Scientist: The site on this HTH LytTR-type domain-containing protein from Erysipelotrichaceae is made of strands and loops, with charged side chains scattered among aromatic and aliphatic ones. How does a helical minibinder of 86 residues complement such a mixed surface?

The target sequence is: MKIEIDENVSYTEEIVKIQCRRKTSRIHKLASMIQQFGMRIEAQIKEGIVQVDVNDIMYAETVDRKTFLYSEQEVYCYKGTLTKLEEELKTTSFLRISKTTLLNVRYLNYVKPYANHRLKATLTNGESLLISRNYIQDLKEYLRNSEV

The starting binder is: MPYADLREAYKRDFKRIQRRWLMENGINNREASKAFRKFMVDWSKVADAIEDNIDDDDERAEAIDAAYERFLAELEEIAERLEAAQ

Structure prediction before any mutation:
């Protein structure tokens, strides 16, 4: 991939243009990563509120009405509901995979069939999550659209 | 309880314990978060190994029950170590 940076003091906005022969899944994924670059969400710590980079979050999960954010080495508490978090992340690579879990698909390594018409998602760090029956079609559509 | 349901129930238990610890001792405790994240990866790998090496659902359930008890004891030791280091 060739990258060209065109600097001109007269430009009033920053534009990223991707030239490609086809809009493959890899090109769509790159565009998504660029679009959500620098996006942050608010999380709670004992002392107050911190900003967490969206690209660092592997998944979010609700346990006992509390929503937690999981990065590779860190855990944060999000003070809103999973539904509110989902809305905040709707333009990103996050996808709801069950009533209790949002997955950042960029960390998805592979999926396998699982009991009771579910899928088991294995993440890039080796952790596993279940994709509930009612959310499988949404994942398939996401992956198909990213391939085309 | 079917094996797949046991695996999920035990995962939720571990996360509940870790969440309680973080709420009581500091959500953004980096050392604790790192230890808990590694713990969950290790659990997933053991559960995956059970599924890969055992086909029978009842044998899987027995294996995951035994793994749960061992991991629960390990989680308690981790929590004690983190508290002693504070």
């Amino acid at each position: 991939m060739k990258i060209e940076i065109d600097e001109n003091v007269s430009y009033t906005e920053e534009i990223v243009k991707i030239q490609c022969r086809r809009k493959t899944s890899r090109i769509h994924k790159l565009a998504s990563m660029i679009q959500q670059f620098g996006m942050r969400i608010e999380a709670q710590i004992k002392e107050g509120i911190v900003q967490v980079d969206v690209n660092d979050i592997m998944y979010a999960e609700t346990v006992d009405r509390k929503t937690f954010l999981y990065s590779e080495q860190e855990v944060y508490c999000y003070k809103g509901t999973l539904t509110k978090l989902e809305e905040e992340l709707k333009t990103t690579s996050f996808l709801r995979i069950s009533k209790t879990t949002l997955l950042n698909v960029r960390y998805l390594n592979y999926v396998k069939p699982y009991a009771n018409h579910r899928l088991k998602a294995t993440l890039t760090n080796g952790e596993s999550l279940l994709i509930s029956r009612n959310y499988i079609q949404d994942l398939k559509e996401y992956l198909r659209n990213s391939e085309v | 309880m079917p094996y797949a349901d046991l695996r999920e129930a035990y995962k939720r238990d571990f996360k509940r314990i870790q969440r309680r610890w973080l709420m009581e001792n500091g959500i953004n405790n980096r050392e604790a978060s790192k230890a808990f994240r590694k713990f969950m990866v290790d659990w997933s790998k053991v559960a995956d190994a059970i599924e890969d090496n055992i086909d029978d659902d009842d044998e899987r359930a027995e294996a995951i029950d035994a793994a749960y008890e061992r991991f629960l004891a390990e989680l308690e030791e981790i929590a004690e170590r983190l508290e002693a280091a504070q």

Colleague: Any polar group it buries gives up water and needs a partner in return. We can compare each mutant with the parent, meaning the best design so far. All structures and outcomes here come from computation, not measurement.

Scientist: Take S33Y with D48N, in binder helix 2. Ser33 rests against target Glu74 and Val75, and Asp48 forms a salt bridge with target Lys120. True or false: the pair should favor binding.

Colleague: False; it is predicted to disfavor binding greatly, so the parent stays. The mutant cannot be placed reliably on the target, which leaves no new contacts to describe. Tyrosine may be too bulky, and asparagine lacks the charge for a salt bridge, but either substitution could be responsible.

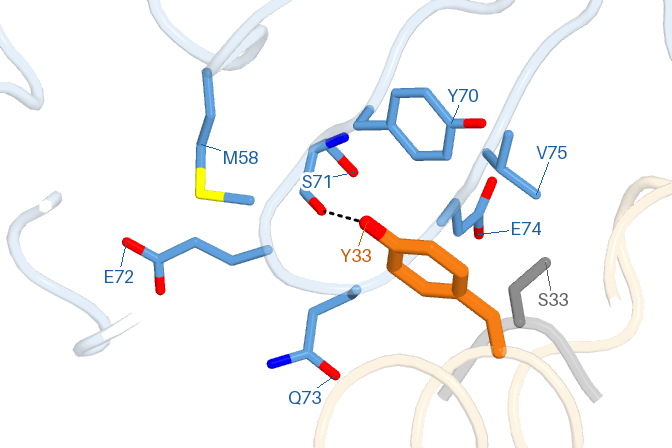
S33Y is shown with the old side chain gray, the new one orange and target residues, including Glu74 and Val75, blue. In every panel, a dashed line is a polar contact in that particular model; the description keeps to bonds found in a majority of the models.

Scientist: In binder helix 1, Lys15 hydrogen-bonds to target Tyr59 and pairs with Glu61 and Glu127, while Arg16 lies against target Val63 and pairs with Asp64. Do K15Y and R16N together make the binder less effective?

Colleague: Yes, less effective in the prediction, and neither is kept. Tyr15 hydrogen-bonds to target Tyr59 and Glu127 and leans on Tyr70, while Asn16 only grazes Val63. Removing two positive charges beside acidic residues probably accounts for the loss, even though binder Arg12 now pairs with Glu61.

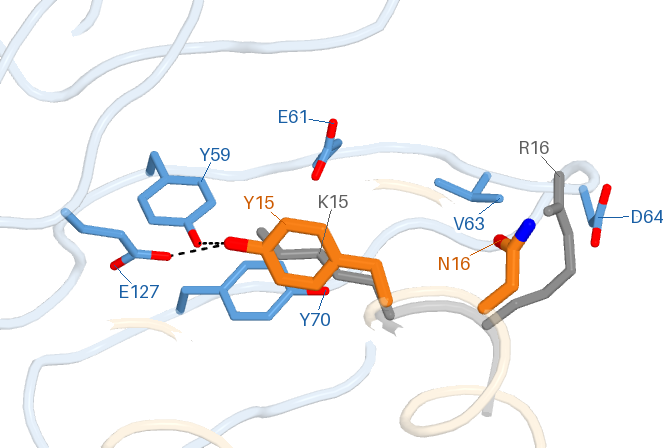
K15Y and R16N are shown with target Tyr59, Glu61, Val63, Asp64, Tyr70 and Glu127.

Scientist: Lys11, also in binder helix 1, donates a hydrogen bond to the backbone of target Ser128. What's the verdict on K11R?

Colleague: Favorable: predicted binding is much stronger, and this mutant becomes the parent. Arg11 forms a salt bridge with target Glu61. Its neighbors adjust too: binder Arg12 engages Glu61 and Thr100, while Lys15 releases Glu61. Arginine's longer reach and broad guanidinium group plausibly suit that carboxylate, outweighing the hydrogen bonds lost elsewhere.

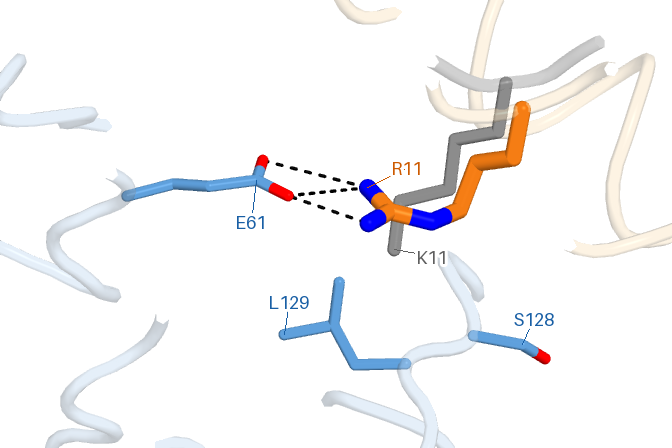
K11R is shown with target Glu61, Ser128 and Leu129.

Scientist: R11Q with S33Q replaces that arginine, paired with target Glu61, and binder Ser33, which here touches target Glu74 and bonds to the Val75 backbone. How is the thermodynamic favorability of binding affected?

Colleague: It is predicted to fall sharply, so Arg11 and Ser33 stay. Gln11 bonds to the target's Ser128 backbone, as lysine does, and Gln33 preserves the serine's contacts. That suggests the lost salt bridge is the main cost, though the two substitutions are not separated.

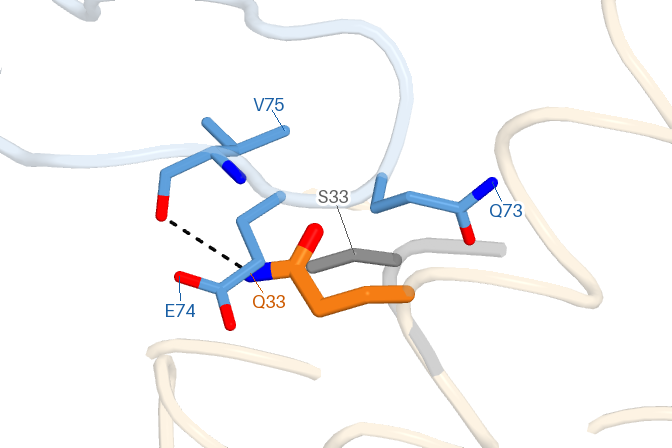
S33Q is shown with target Gln73, Glu74 and Val75.

Scientist: Arg37, in binder helix 2, lies against target Met58 and Tyr70 and hydrogen-bonds to the Ser71 backbone. True or false: R37Q should favor binding.

Colleague: True, by the prediction, and it is carried forward. Gln37 keeps the bond to Ser71 and settles against target Glu72. A shorter, neutral side chain may fit this loop more easily, though the contacts alone do not explain the gain.

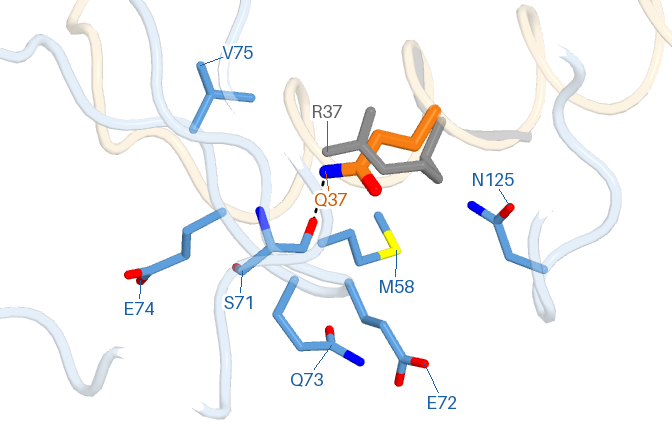
R37Q is shown with target Met58, Ser71, Glu72 and their neighbors.

Scientist: Now N28G with Q37N. Asn28, in the binder loop between helices 1 and 2, touches target Ile45, and Gln37 has those contacts with Ser71 and Glu72. Is this mutant less effective at binding?

Colleague: No, it is predicted to be more effective, and both substitutions enter the parent. Gly28 makes a backbone-to-backbone hydrogen bond with target Val75, and binder Ile27 gains another with target Lys46. Asn37 bonds to the backbones of both Ser71 and Glu72. Glycine's flexibility may let the loop meet the strand, and the shorter amide may sit more snugly, but the credit belongs to the pair.

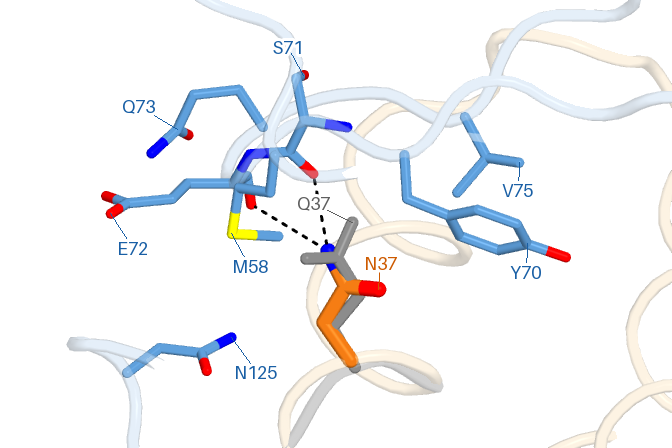
Q37N is shown with target Tyr70, Ser71, Glu72 and their neighbors.

Scientist: Arg7, in binder helix 1, sits near another positive charge, target Lys120. What's the verdict on R7K?

Colleague: Indifferent: no real change in predicted binding, so Arg7 stays. Lys7 adds a hydrogen bond to target Tyr114 but remains near Lys120, and binder Glu8 now approaches the similarly charged target Glu61. The new bond may be worth little, or be offset by repulsion.

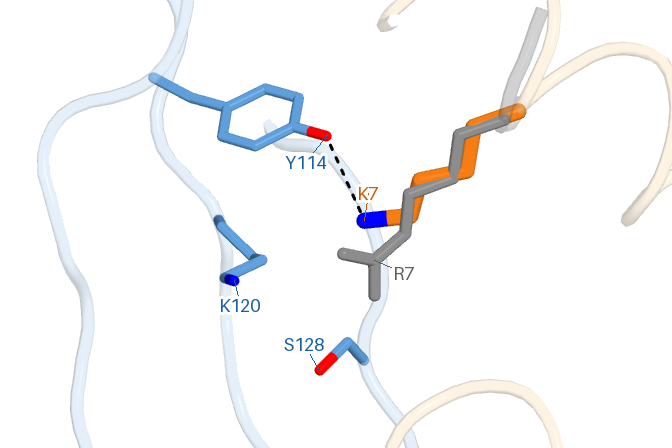
R7K is shown with target Tyr114, Lys120 and Ser128.

Scientist: Arg30, early in binder helix 2, lies along target Glu74 and forms a salt bridge with it. What does R30S do to the favorability of binding?

Colleague: It is computed to be essentially unaffected, and the parent stands. Ser30 hydrogen-bonds to the backbone of target Gln73. Perhaps that compensates, or perhaps the salt bridge contributes little because water competes for both charges.

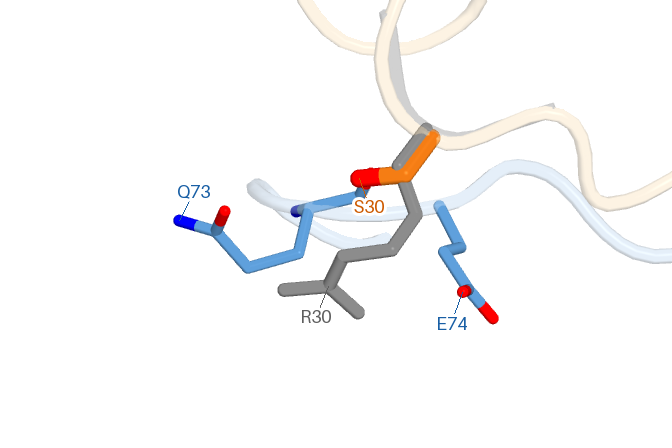
R30S is shown with target Gln73 and Glu74.

Scientist: In the binder loop, Ile27 nestles against target Ile45, Tyr76 and Cys77, with its backbone bonded to that of Lys46. True or false: I27P should favor binding.

Colleague: False; binding is expected to stay about the same, and Ile27 is retained. Pro27 touches target Gln44, Ile45 and Cys77 and keeps the Lys46 bond. Both residues offer a nonpolar surface and a backbone carbonyl, which may be all this spot requires.

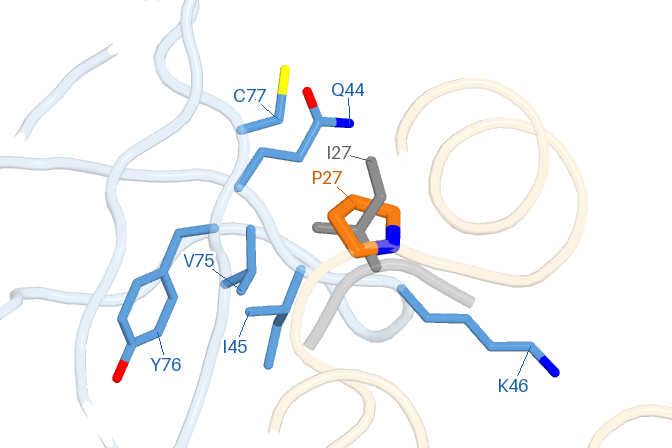
I27P is shown with target Gln44, Ile45, Lys46, Tyr76 and Cys77.

Scientist: Val41, in binder helix 2, covers target Asn125, Gly126 and Glu127. Does V41A leave the binder less effective?

Colleague: No, about equally effective as modelled, so the parent is unchanged. Ala41 reaches only Gly126. The valine's extra contacts are with polar residues and apparently add little.

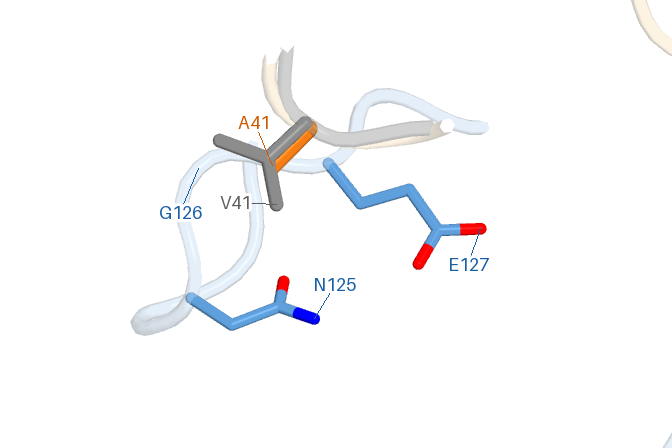
V41A is shown with target Asn125, Gly126 and Glu127.

Scientist: A turn along, binder Ser44 touches target Glu127 and Ser128 and bonds to the latter's backbone. What's the verdict on S44N?

Colleague: Indifferent: predicted binding hardly moves, and Ser44 stays. Asn44 hydrogen-bonds to target Ser128 and the Gly126 backbone, while binder Val41 loses touch with Glu127. It looks like an even exchange of contacts.

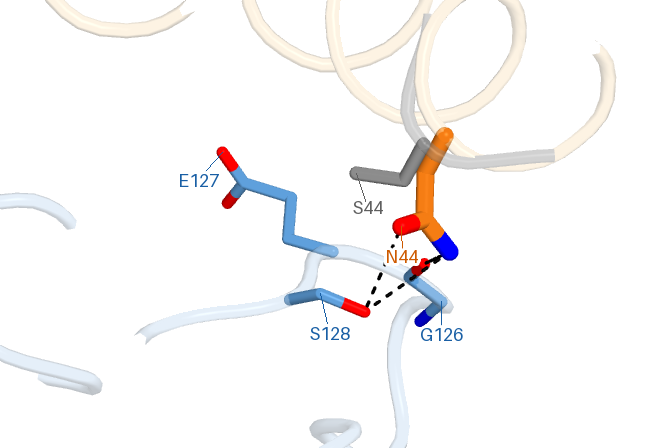
S44N is shown with target Gly126, Glu127 and Ser128.

Scientist: Ala4, near the start of binder helix 1, rests on target Tyr114. How does the favorability of binding respond to A4K?

Colleague: It holds roughly steady in the prediction, so Ala4 remains. Lys4 lies against target Ala115 and Asn116, hydrogen-bonds to Asn116, and uses its backbone to bond with Arg118. The cost of ordering a long, flexible side chain may cancel those additions.

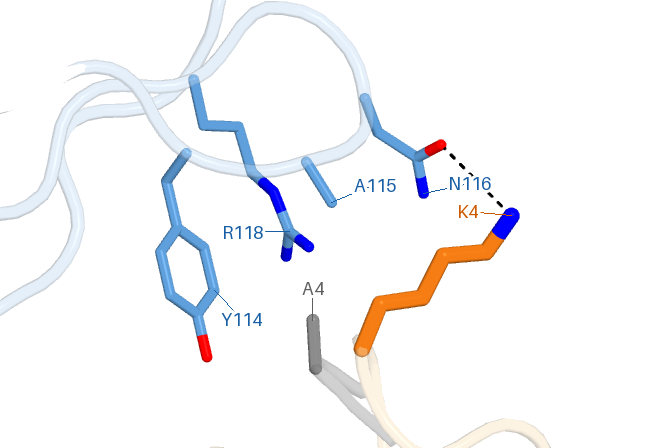
A4K is shown with target Tyr114, Ala115, Asn116 and Arg118.

Scientist: V41I enlarges the binder valine that sits over target Asn125, Gly126 and Glu127. True or false: it should favor binding.

Colleague: False; predicted binding is practically unaffected, and Val41 stays. Ile41 touches the same residues. With alanine, valine and isoleucine all comparable, size seems to matter little here within that range.

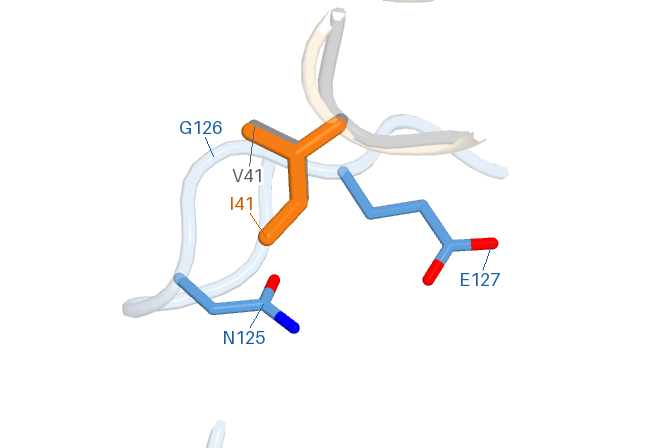
V41I is shown with target Asn125, Gly126 and Glu127.

Scientist: Consider R30S together with A79K. Binder Arg30 pairs with target Glu74, while Ala79, in helix 3, has no lasting contact with the target. Is the binder less effective with both?

Colleague: No, it is expected to be about as effective, and neither is adopted. Ser30 bonds to the target's Gln73 backbone and touches Glu74, and Lys79 finds no regular partner. Binder Arg12 also loses its salt bridge to Glu61, which suggests that this pairing, like that of Arg30, is dispensable.

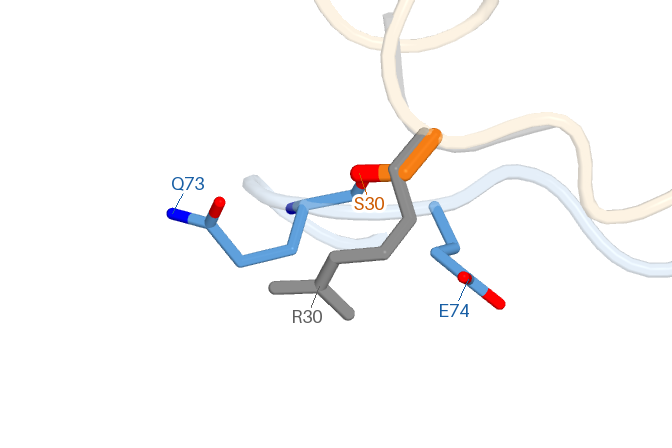
R30S is shown beside target Gln73 and Glu74.

Scientist: What's the verdict on S44H, replacing the binder serine that touches target Glu127 and Ser128 and bonds to the Ser128 backbone?

Colleague: Indifferent: computed binding is much the same, so the parent holds. His44 reproduces the serine's contacts, although binder Ile27, Ser33 and Val41 each lose some packing. Serine, asparagine and histidine all hydrogen-bond to Ser128, which may explain why they are interchangeable.

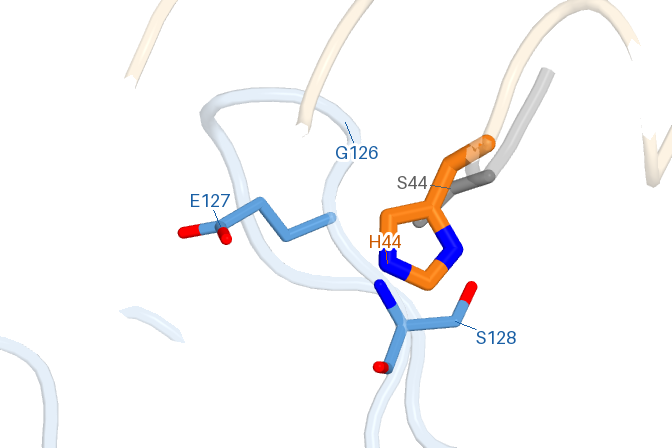
S44H is shown with target Gly126, Glu127 and Ser128.

Scientist: R7G removes the binder side chain whose positive charge lies near target Lys120. How is the favorability of binding affected?

Colleague: It is predicted to be about unchanged, and Arg7 stays. Gly7 makes no persistent contact. Binder Arg19 and Asp48 gain hydrogen bonds to the target's Glu61 backbone and Ser128, respectively, while Ala4 leaves Tyr114. Any relief of repulsion may be small, or offset by glycine's poor fit to a helix.

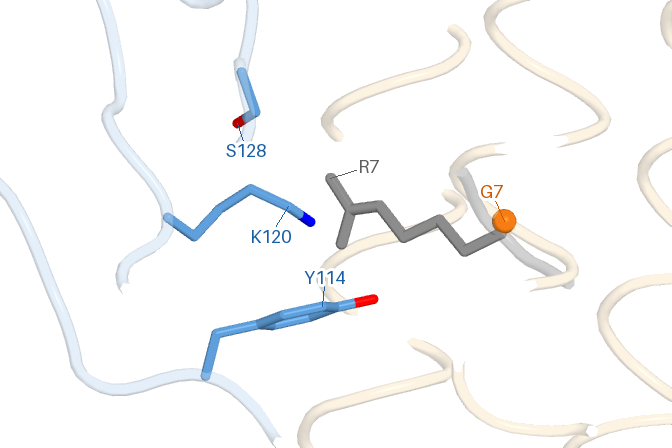
R7G is shown with target Tyr114, Lys120 and Ser128.

Scientist: Which design ranks highest overall?

Colleague: The one carrying K11R, N28G and R37N, which is predicted to bind far better than the start, with a confidently modelled interface.

Its sequence is: MPYADLREAYRRDFKRIQRRWLMENGIGNREASKAFNKFMVDWSKVADAIEDNIDDDDERAEAIDAAYERFLAELEEIAERLEAAQ

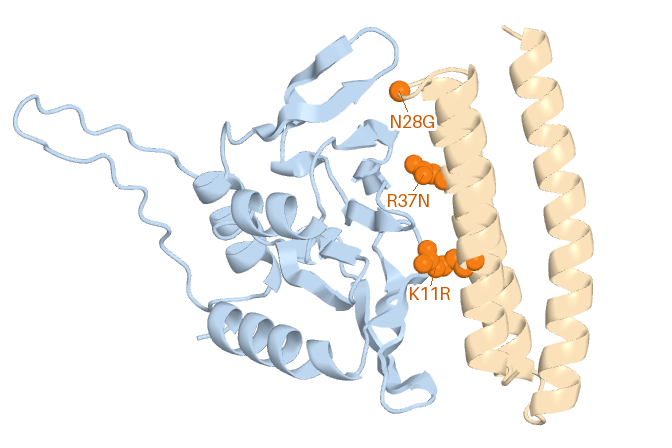
The whole final complex is shown with the target pale blue, the binder pale orange and the side chains that differ from the start as orange spheres.

Scientist: So what does this target want from a binder?

Colleague: The predictions favor positive charge on helix 1, facing target Glu61 and Glu127. Arginine at position 11 has the clearest support, with Lys15 and Arg19 also forming salt bridges. Further along, binder Leu22, Met23 and Ile27 supply nonpolar contact with target Val75, Phe68 and Ile45, and proline serves equally at 27. Against target Ser71 to Val75, the predictions favor hydrogen bonds to the backbone: a neutral amide at binder position 37, with the best result coming from asparagine there combined with glycine at 28.

Binder positions 4, 7 and 30 tolerate the substitutions tried, 41 accepts aliphatic side chains of several sizes, and 44 accepts several hydrogen-bonding ones. The things to avoid are stripping positive charge from 11, 15 and 16, enlarging Ser33, and neutralizing Asp48 opposite target Lys120, though each of those cautions rests on a double mutant.